# A minibinder against an exosome protein from Thermogladius

Let's begin with the surface that the binder covered. On the target, an exosome protein from Thermogladius, it comprised a helical stretch with exposed leucines, strands bearing positively charged side chains, and a loop rich in aspartate.

The target sequence: MERGRKEEVKLGVKEVEVSTHCHATEDCSRVLVALHNVIPAELRDRVRVEEEDLEGFYGNRIKVMKIRVGEKGVLENILRNLGKTDRSLLNASLDLRFDGRTGRFFIRLDKQSLFQGKFVLNDADDVVKVVVHFKGLKNVNELRSLLDSIPGE

The starting binder, 70 residues long: MSELEKIYEELKKESSKRFKSDEKPSKKFQELLQKFLKLPIEEKKSPEGEFIMRLFRLLFGGKEIKKYIV

The binder's first helix lay across target Leu96 and Arg108, while its fourth faced target Leu89 and the loop around Asp123. Each step made one or two substitutions in the running best and was compared with it. Every structure and binding effect I describe was a computed prediction, never a measurement.

## Step 1: S15N

With S15N, binding was predicted to be much poorer. Binder Ser15, in the first helix, had just grazed target Leu96, and with asparagine there the complex could not be modelled reliably. A larger polar group may have been hard to accommodate beside that leucine. Serine stayed.

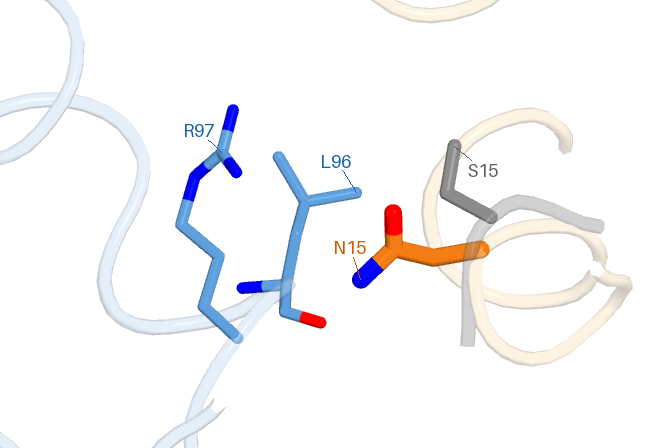
S15N laid onto the earlier design's pose near target Leu96 and Arg97, with the old side chain gray, the new one orange and target residues blue. Here and below, any dashes link polar atoms that lie close in one sampled model; the text follows the consensus of the predictions, so the two can differ.

## Step 2: S15A

Carrying S15A, the binder was expected to bind more readily, and it became the running best. Alanine touched target Leu96 as lightly as serine had, but it is nonpolar and favors helices, which plausibly suited this spot. Nearby, binder Arg18 and Phe19 gained backbone hydrogen bonds to target Arg108, although some contacts with target Asp125 and Thr85 were lost.

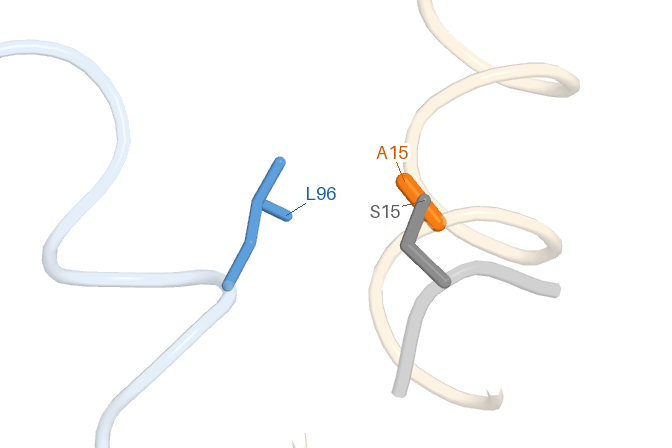
S15A beside target Leu96.

## Step 3: L55I + L59I

Taking on L55I + L59I brought a predicted improvement, and both were kept. In the binder's fourth helix, Leu55 had lacked any consistent contact, whereas Ile55 brushed target Leu89, Ser93 and Leu96. Position 59 stayed at the edge of target Asp123 and Ala124, and binder Leu58 settled against Asp123. The branched isoleucines may have seated the helix better, but neither could be credited alone.

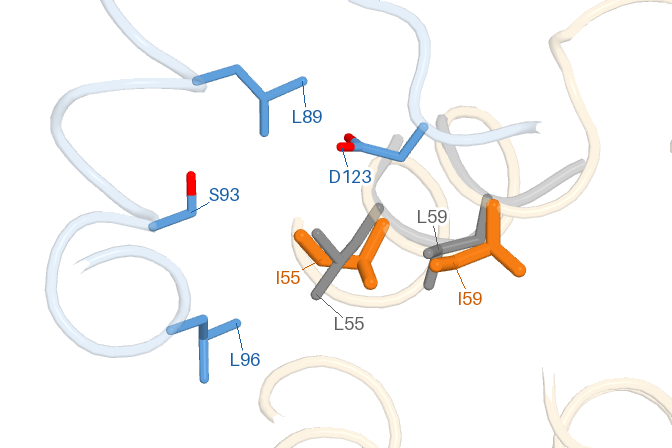
L55I + L59I with target Leu89, Ser93, Leu96 and Asp123.

## Step 4: R18Y

Edited by R18Y, the binder was predicted to bind more strongly, so tyrosine went forward. Binder Arg18 had formed a salt bridge with target Asp125, but it also held a positive charge close to target Arg108. Tyrosine gave up the bridge, rested against Arg108 and Asp123, added a hydrogen bond to Arg108, and still bonded to the backbone of Asp123 and Ala124. Relief of charge repulsion probably helped.

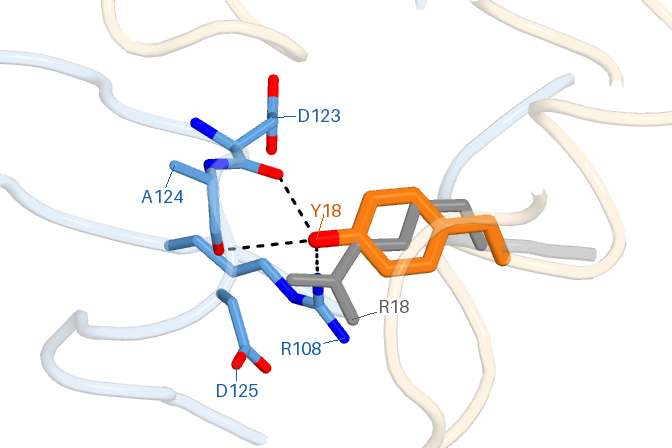
R18Y among target Arg108, Asp123, Ala124 and Asp125.

## Step 5: K20R + R54E

The computed effect of K20R + R54E was strongly unfavorable, and neither was retained. Binder Lys20 had lain along target residues Leu96 to Asp99 and against Phe106. Arginine added backbone hydrogen bonds, but lost the packing with Leu96, Arg97 and Phe98. Binder position 54 still met target Leu89, though with its charge reversed. Either substitution could have been responsible.

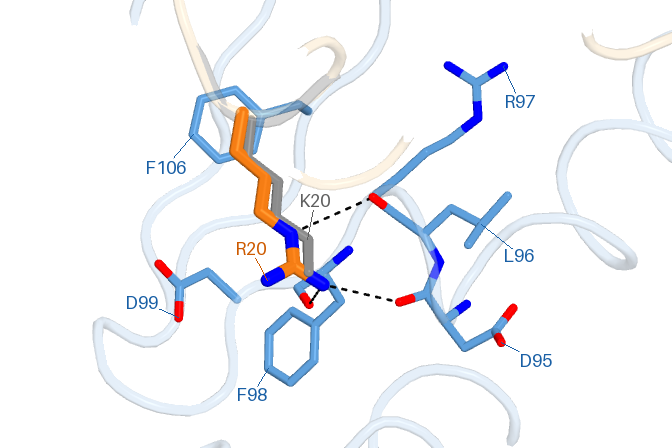
K20R with target Asp95, Leu96, Arg97, Phe98, Asp99 and Phe106.

## Step 6: E23F + I59L

With E23F + I59L, binding was likely to be far poorer, and the pair was dropped. Binder Glu23, in a loop, had only skimmed target Arg108, as Ile59 had skimmed target Asp123 and Ala124. The variant had no dependable placement on the target. Such faint original contacts did not explain so large a loss, or say which substitution caused it.

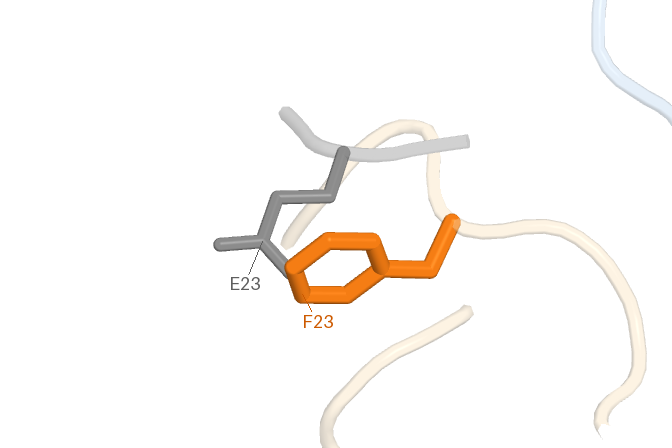
E23F, with no target residue close enough to be drawn.

## Step 7: F19L + R54Q

Bearing F19L + R54Q, the binder was modelled as binding more readily, and it took over as the running best. Binder Phe19 had leaned on target Leu96, Arg97 and Asp123, and the smaller leucine traded Leu96 for Arg108. Gln54 kept arginine's contact with target Leu89, without the charge. Binder Tyr18 also reached the backbone of target Asp125. Leucine may have fitted well between the arginine stems, but the gain belonged to the pair.

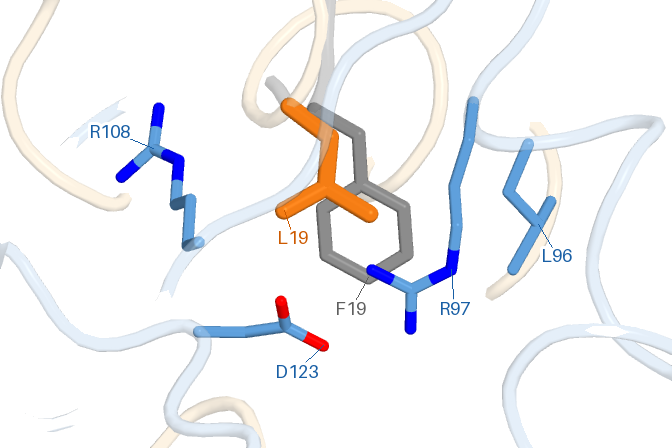
F19L with target Leu96, Arg97, Arg108 and Asp123.

## Step 8: D22E + L58R

Adopting D22E + L58R meant a large predicted loss of binding, so both were discarded. Binder Asp22 had formed a salt bridge with target Lys129. Binder Leu58 had nestled against target Leu121 and Asp123, its backbone hydrogen-bonded to that of Asp123 and Ala124. No trustworthy complex emerged for the variant. A long, charged side chain in leucine's place was the natural suspect, though this step could not separate the two.

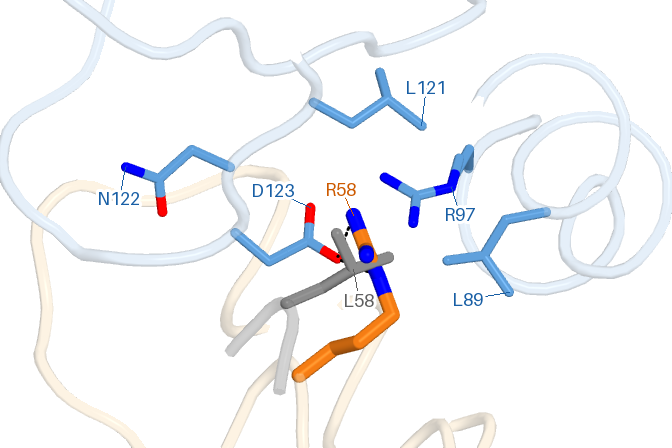
L58R with target Leu89, Arg97, Leu121, Asn122 and Asp123.

## Step 9: I55M

Edited by I55M, the binder was expected to bind much less strongly, and isoleucine remained. Binder Ile55 had lightly touched target Ser93 and Leu96. Methionine also reached Leu89, Arg97 and Asp123, but all only faintly. Binder Phe51 and Ser16 gained contacts, while Leu19 lost target Arg108 and Pro25 lost target Asp125. The longer, more flexible side chain may have shifted the binder's seating.

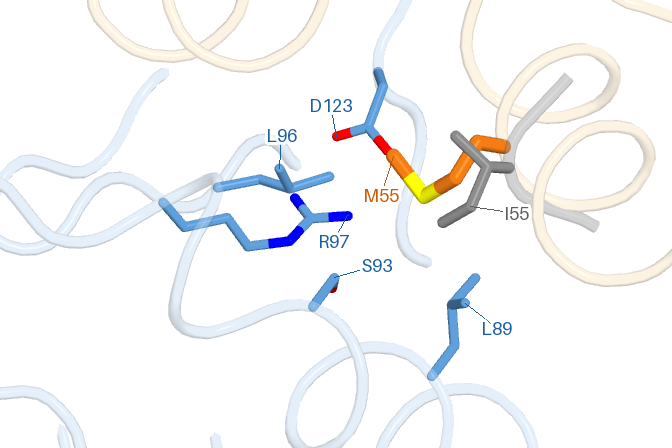
I55M with target Leu89, Ser93, Leu96, Arg97 and Asp123.

## Step 10: F51K

The predicted effect of F51K was sharply unfavorable, so it was set aside. Binder Phe51, in the fourth helix, had covered target Leu89 and Ala92. Lysine made no lasting contact, and binder Leu19 again lost target Arg108. That nonpolar patch presumably suited an aromatic ring much better than a charged chain.

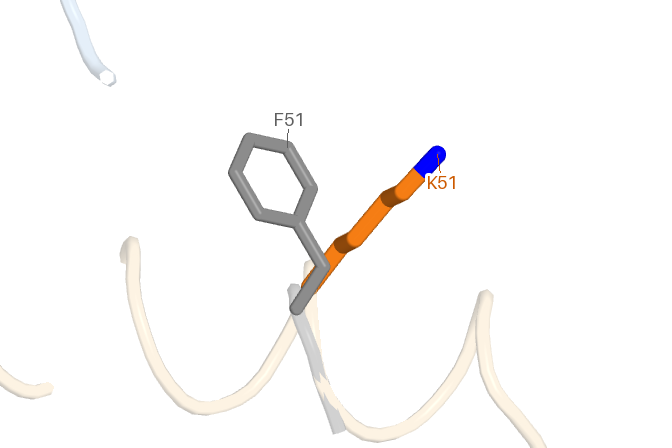
F51K, with the old binder laid onto the new pose and no target residue close enough to be drawn.

## Step 11: M53Y

With M53Y, binding was likely to be better, and this became the running best. Neither methionine nor tyrosine at this position in the fourth helix held a contact with the target. Elsewhere, binder Ile55 closed onto target Leu96, Lys24 met target Asp125, and the Gly61 backbone hydrogen-bonded to target Asn122. The benefit seemed indirect, perhaps arising from packing within the binder.

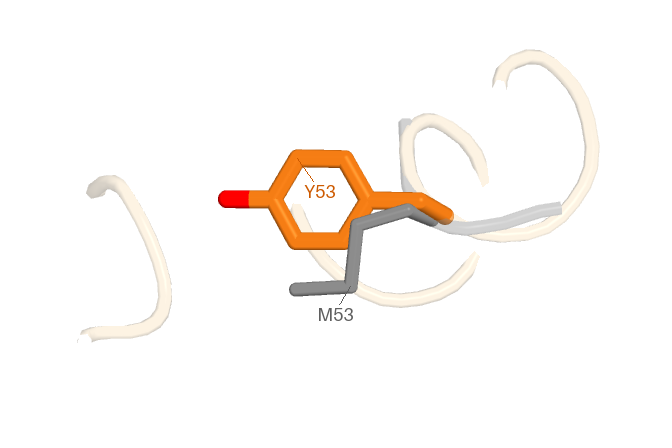
M53Y, with no target residue near enough to be drawn.

## Step 12: K24P

Carrying K24P, the binder was predicted to bind about as before, and the running best stood. Binder Lys24, in a loop, had rested on target Asp125 and formed a salt bridge with it, while proline scarcely reached it. The bridge may have been worth little, or a stiffer loop may have made up for its loss.

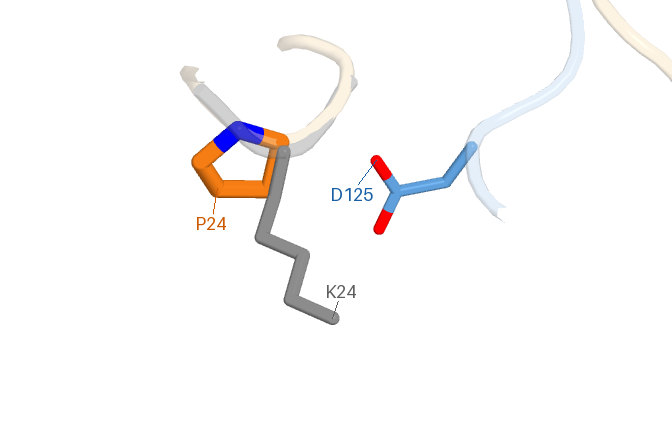
K24P beside target Asp125.

## Step 13: L19F + F51K

Taking on L19F + F51K gave a predicted loss of binding, and neither was kept. Binder Phe19 retained leucine's partners and added target Leu96 and Phe106. Binder Lys51 hydrogen-bonded to the backbone of target Ala92, but abandoned Leu89 and Ser93. Binder Lys20 also lost target Asp95 and Leu96. Since F51K alone had already fared badly, this result could not be pinned on Phe19.

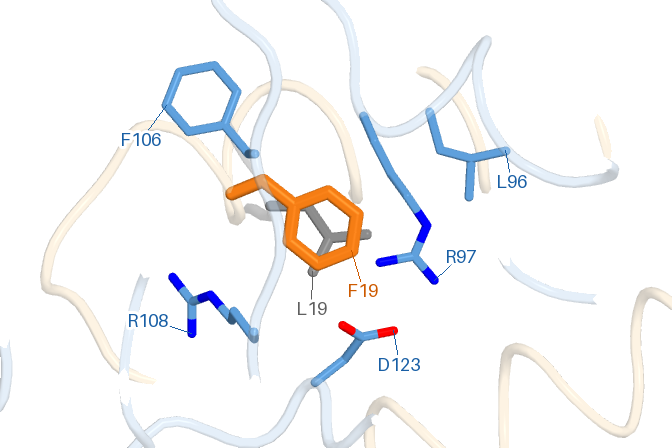
L19F with target Leu96, Arg97, Phe106, Arg108 and Asp123.

## Step 14: Y18R

Edited by Y18R, the binder was computed to bind far less strongly, so tyrosine stayed. Arginine regained its salt bridge with target Asp125, but again put like charge beside target Arg108. Gone were tyrosine's packing and its hydrogen bonds to Arg108 and the backbone from Asp123 to Asp125. Binder Ser21 and Lys24 lost contacts too. Here we had the fourth step in reverse, pointing to the same preference.

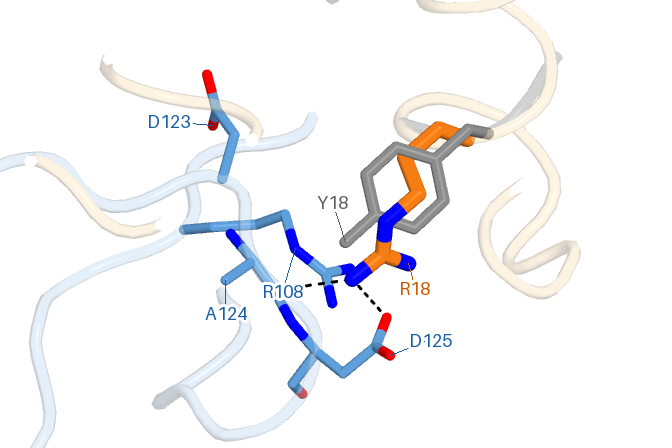
Y18R among target Arg108, Asp123, Ala124 and Asp125.

## Step 15: L19V

The modelled effect of L19V was unfavorable, and it was not carried forward. Binder Leu19 had spanned target Arg97, Arg108 and Asp123, whereas valine reached only Arg108. Its neighbors suffered too: Tyr18 lost its backbone hydrogen bond to Arg108, and Lys20 let go of target Asp95 and Leu96. Valine was probably too short for the space.

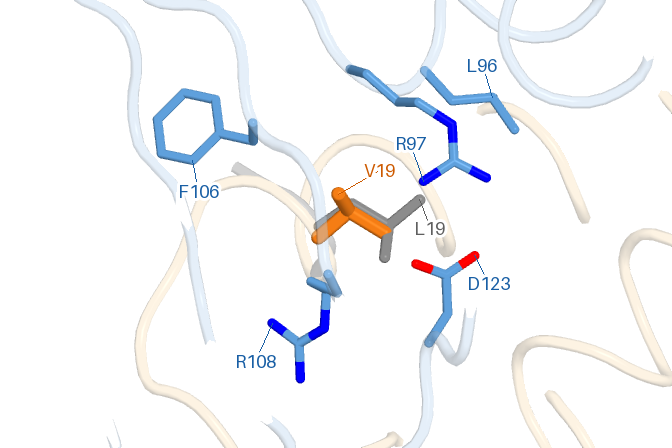
L19V with target Leu96, Arg97, Phe106, Arg108 and Asp123.

## Step 16: L19W

With L19W, binding was expected to be much poorer, and leucine remained. Tryptophan kept all of leucine's partners and added target Leu96. Next door, however, binder Lys20 lost its hydrogen bond to target Asp95 and its packing against Leu96 and Arg97. The bulky ring may have made its contacts at its neighbor's expense.

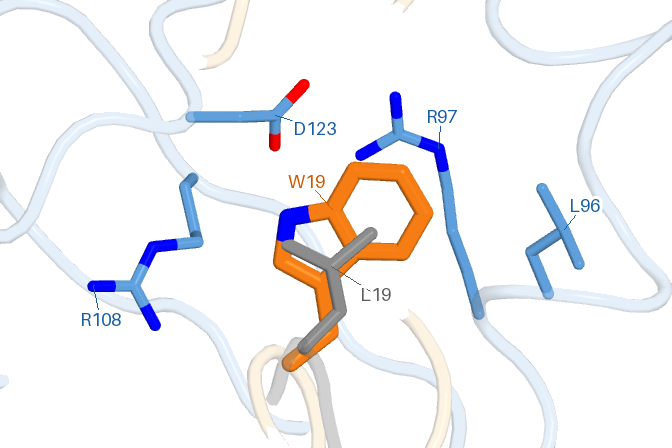
L19W with target Leu96, Arg97, Arg108 and Asp123.

## Step 17: E23Q

Bearing E23Q, the binder was predicted to bind much as it had, so glutamate was left in place. Both side chains at this binder loop position merely grazed target Asp125. The charge apparently mattered little so far out on the rim.

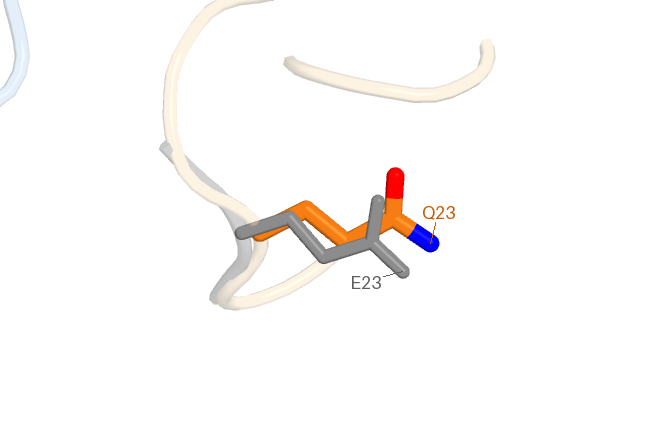
E23Q, with no target residue close enough to be drawn.

## Step 18: D22E

Adopting D22E brought essentially no change in predicted binding, and the running best kept aspartate. The longer glutamate preserved the salt bridge with target Lys129, so either acid seemed to serve. That pointed to L58R as the likely cause of the loss in the eighth step, although the binder had since acquired Tyr53.

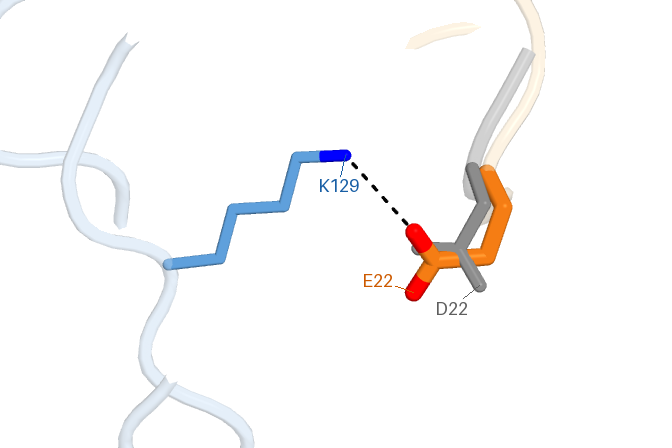
D22E beside target Lys129.

## Step 19: Q54L

Edited by Q54L, the binder was predicted to bind much less strongly, and glutamine was retained. Binder Gln54 had lain against target Leu89, which leucine hardly reached. Farther off, binder Lys20 lost target Asp95 and Leu96, and Gly61 lost target Asn122. Leucine's branched shape may have fitted poorly, though the contacts only partly explained a loss this large.

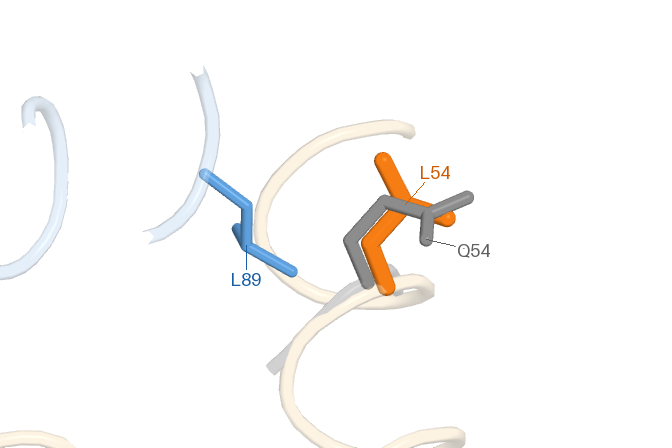
Q54L beside target Leu89.

## The overall best design

The overall best was the design from the eleventh step, carrying S15A + R18Y + F19L + M53Y + R54Q + L55I + L59I. It was predicted to bind far better than the starting binder, and its interface was modelled with confidence.

Its sequence: MSELEKIYEELKKEASKYLKSDEKPSKKFQELLQKFLKLPIEEKKSPEGEFIYQIFRLIFGGKEIKKYIV

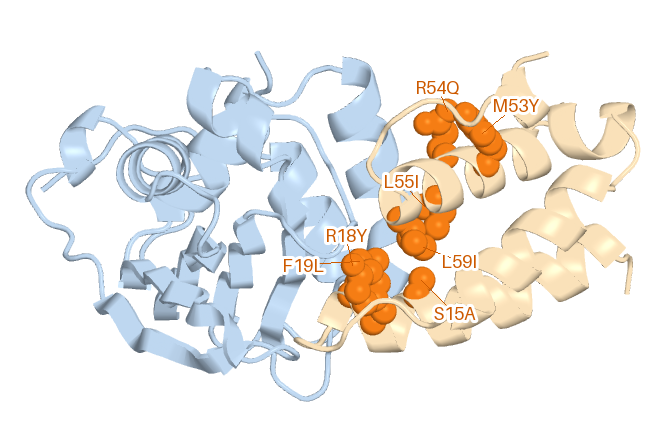
The whole final complex, with the target pale blue, the binder pale orange and side chains that differ from the start as orange spheres.

## What this target wanted from a binder

So what did the predictions favor? In the binder's first helix, they favored a small, nonpolar alanine at 15 beside target Leu96, and an uncharged tyrosine at 18 to link target Arg108 with the backbone of the Asp123 loop. At 19, leucine did better than the shorter valine or the bulkier tryptophan. Lys20 lay along the target from Asp95 to Asp99, though it was never varied alone. In the following loop, either acid at 22 paired with target Lys129, while 23 tolerated glutamine and 24 proline.

In the fourth helix, the predictions favored Phe51 over target Leu89 and Ala92, Gln54 against Leu89, and a compact Ile55 against Leu96. Leu58 sat against target Leu121, with its backbone bonded to the neighboring loop. Tyr53 helped without a steady contact of its own. Gln54, Ile55 and Ile59 had each arrived in a pair, so their separate gains remained uncertain.

The predictions argued against asparagine at 15, arginine at 18, lysine at 51, leucine at 54, methionine at 55 and probably arginine at 58. Above all, they favored side chains that fitted their space and left their neighbors' contacts intact, even over ones that touched more of the target.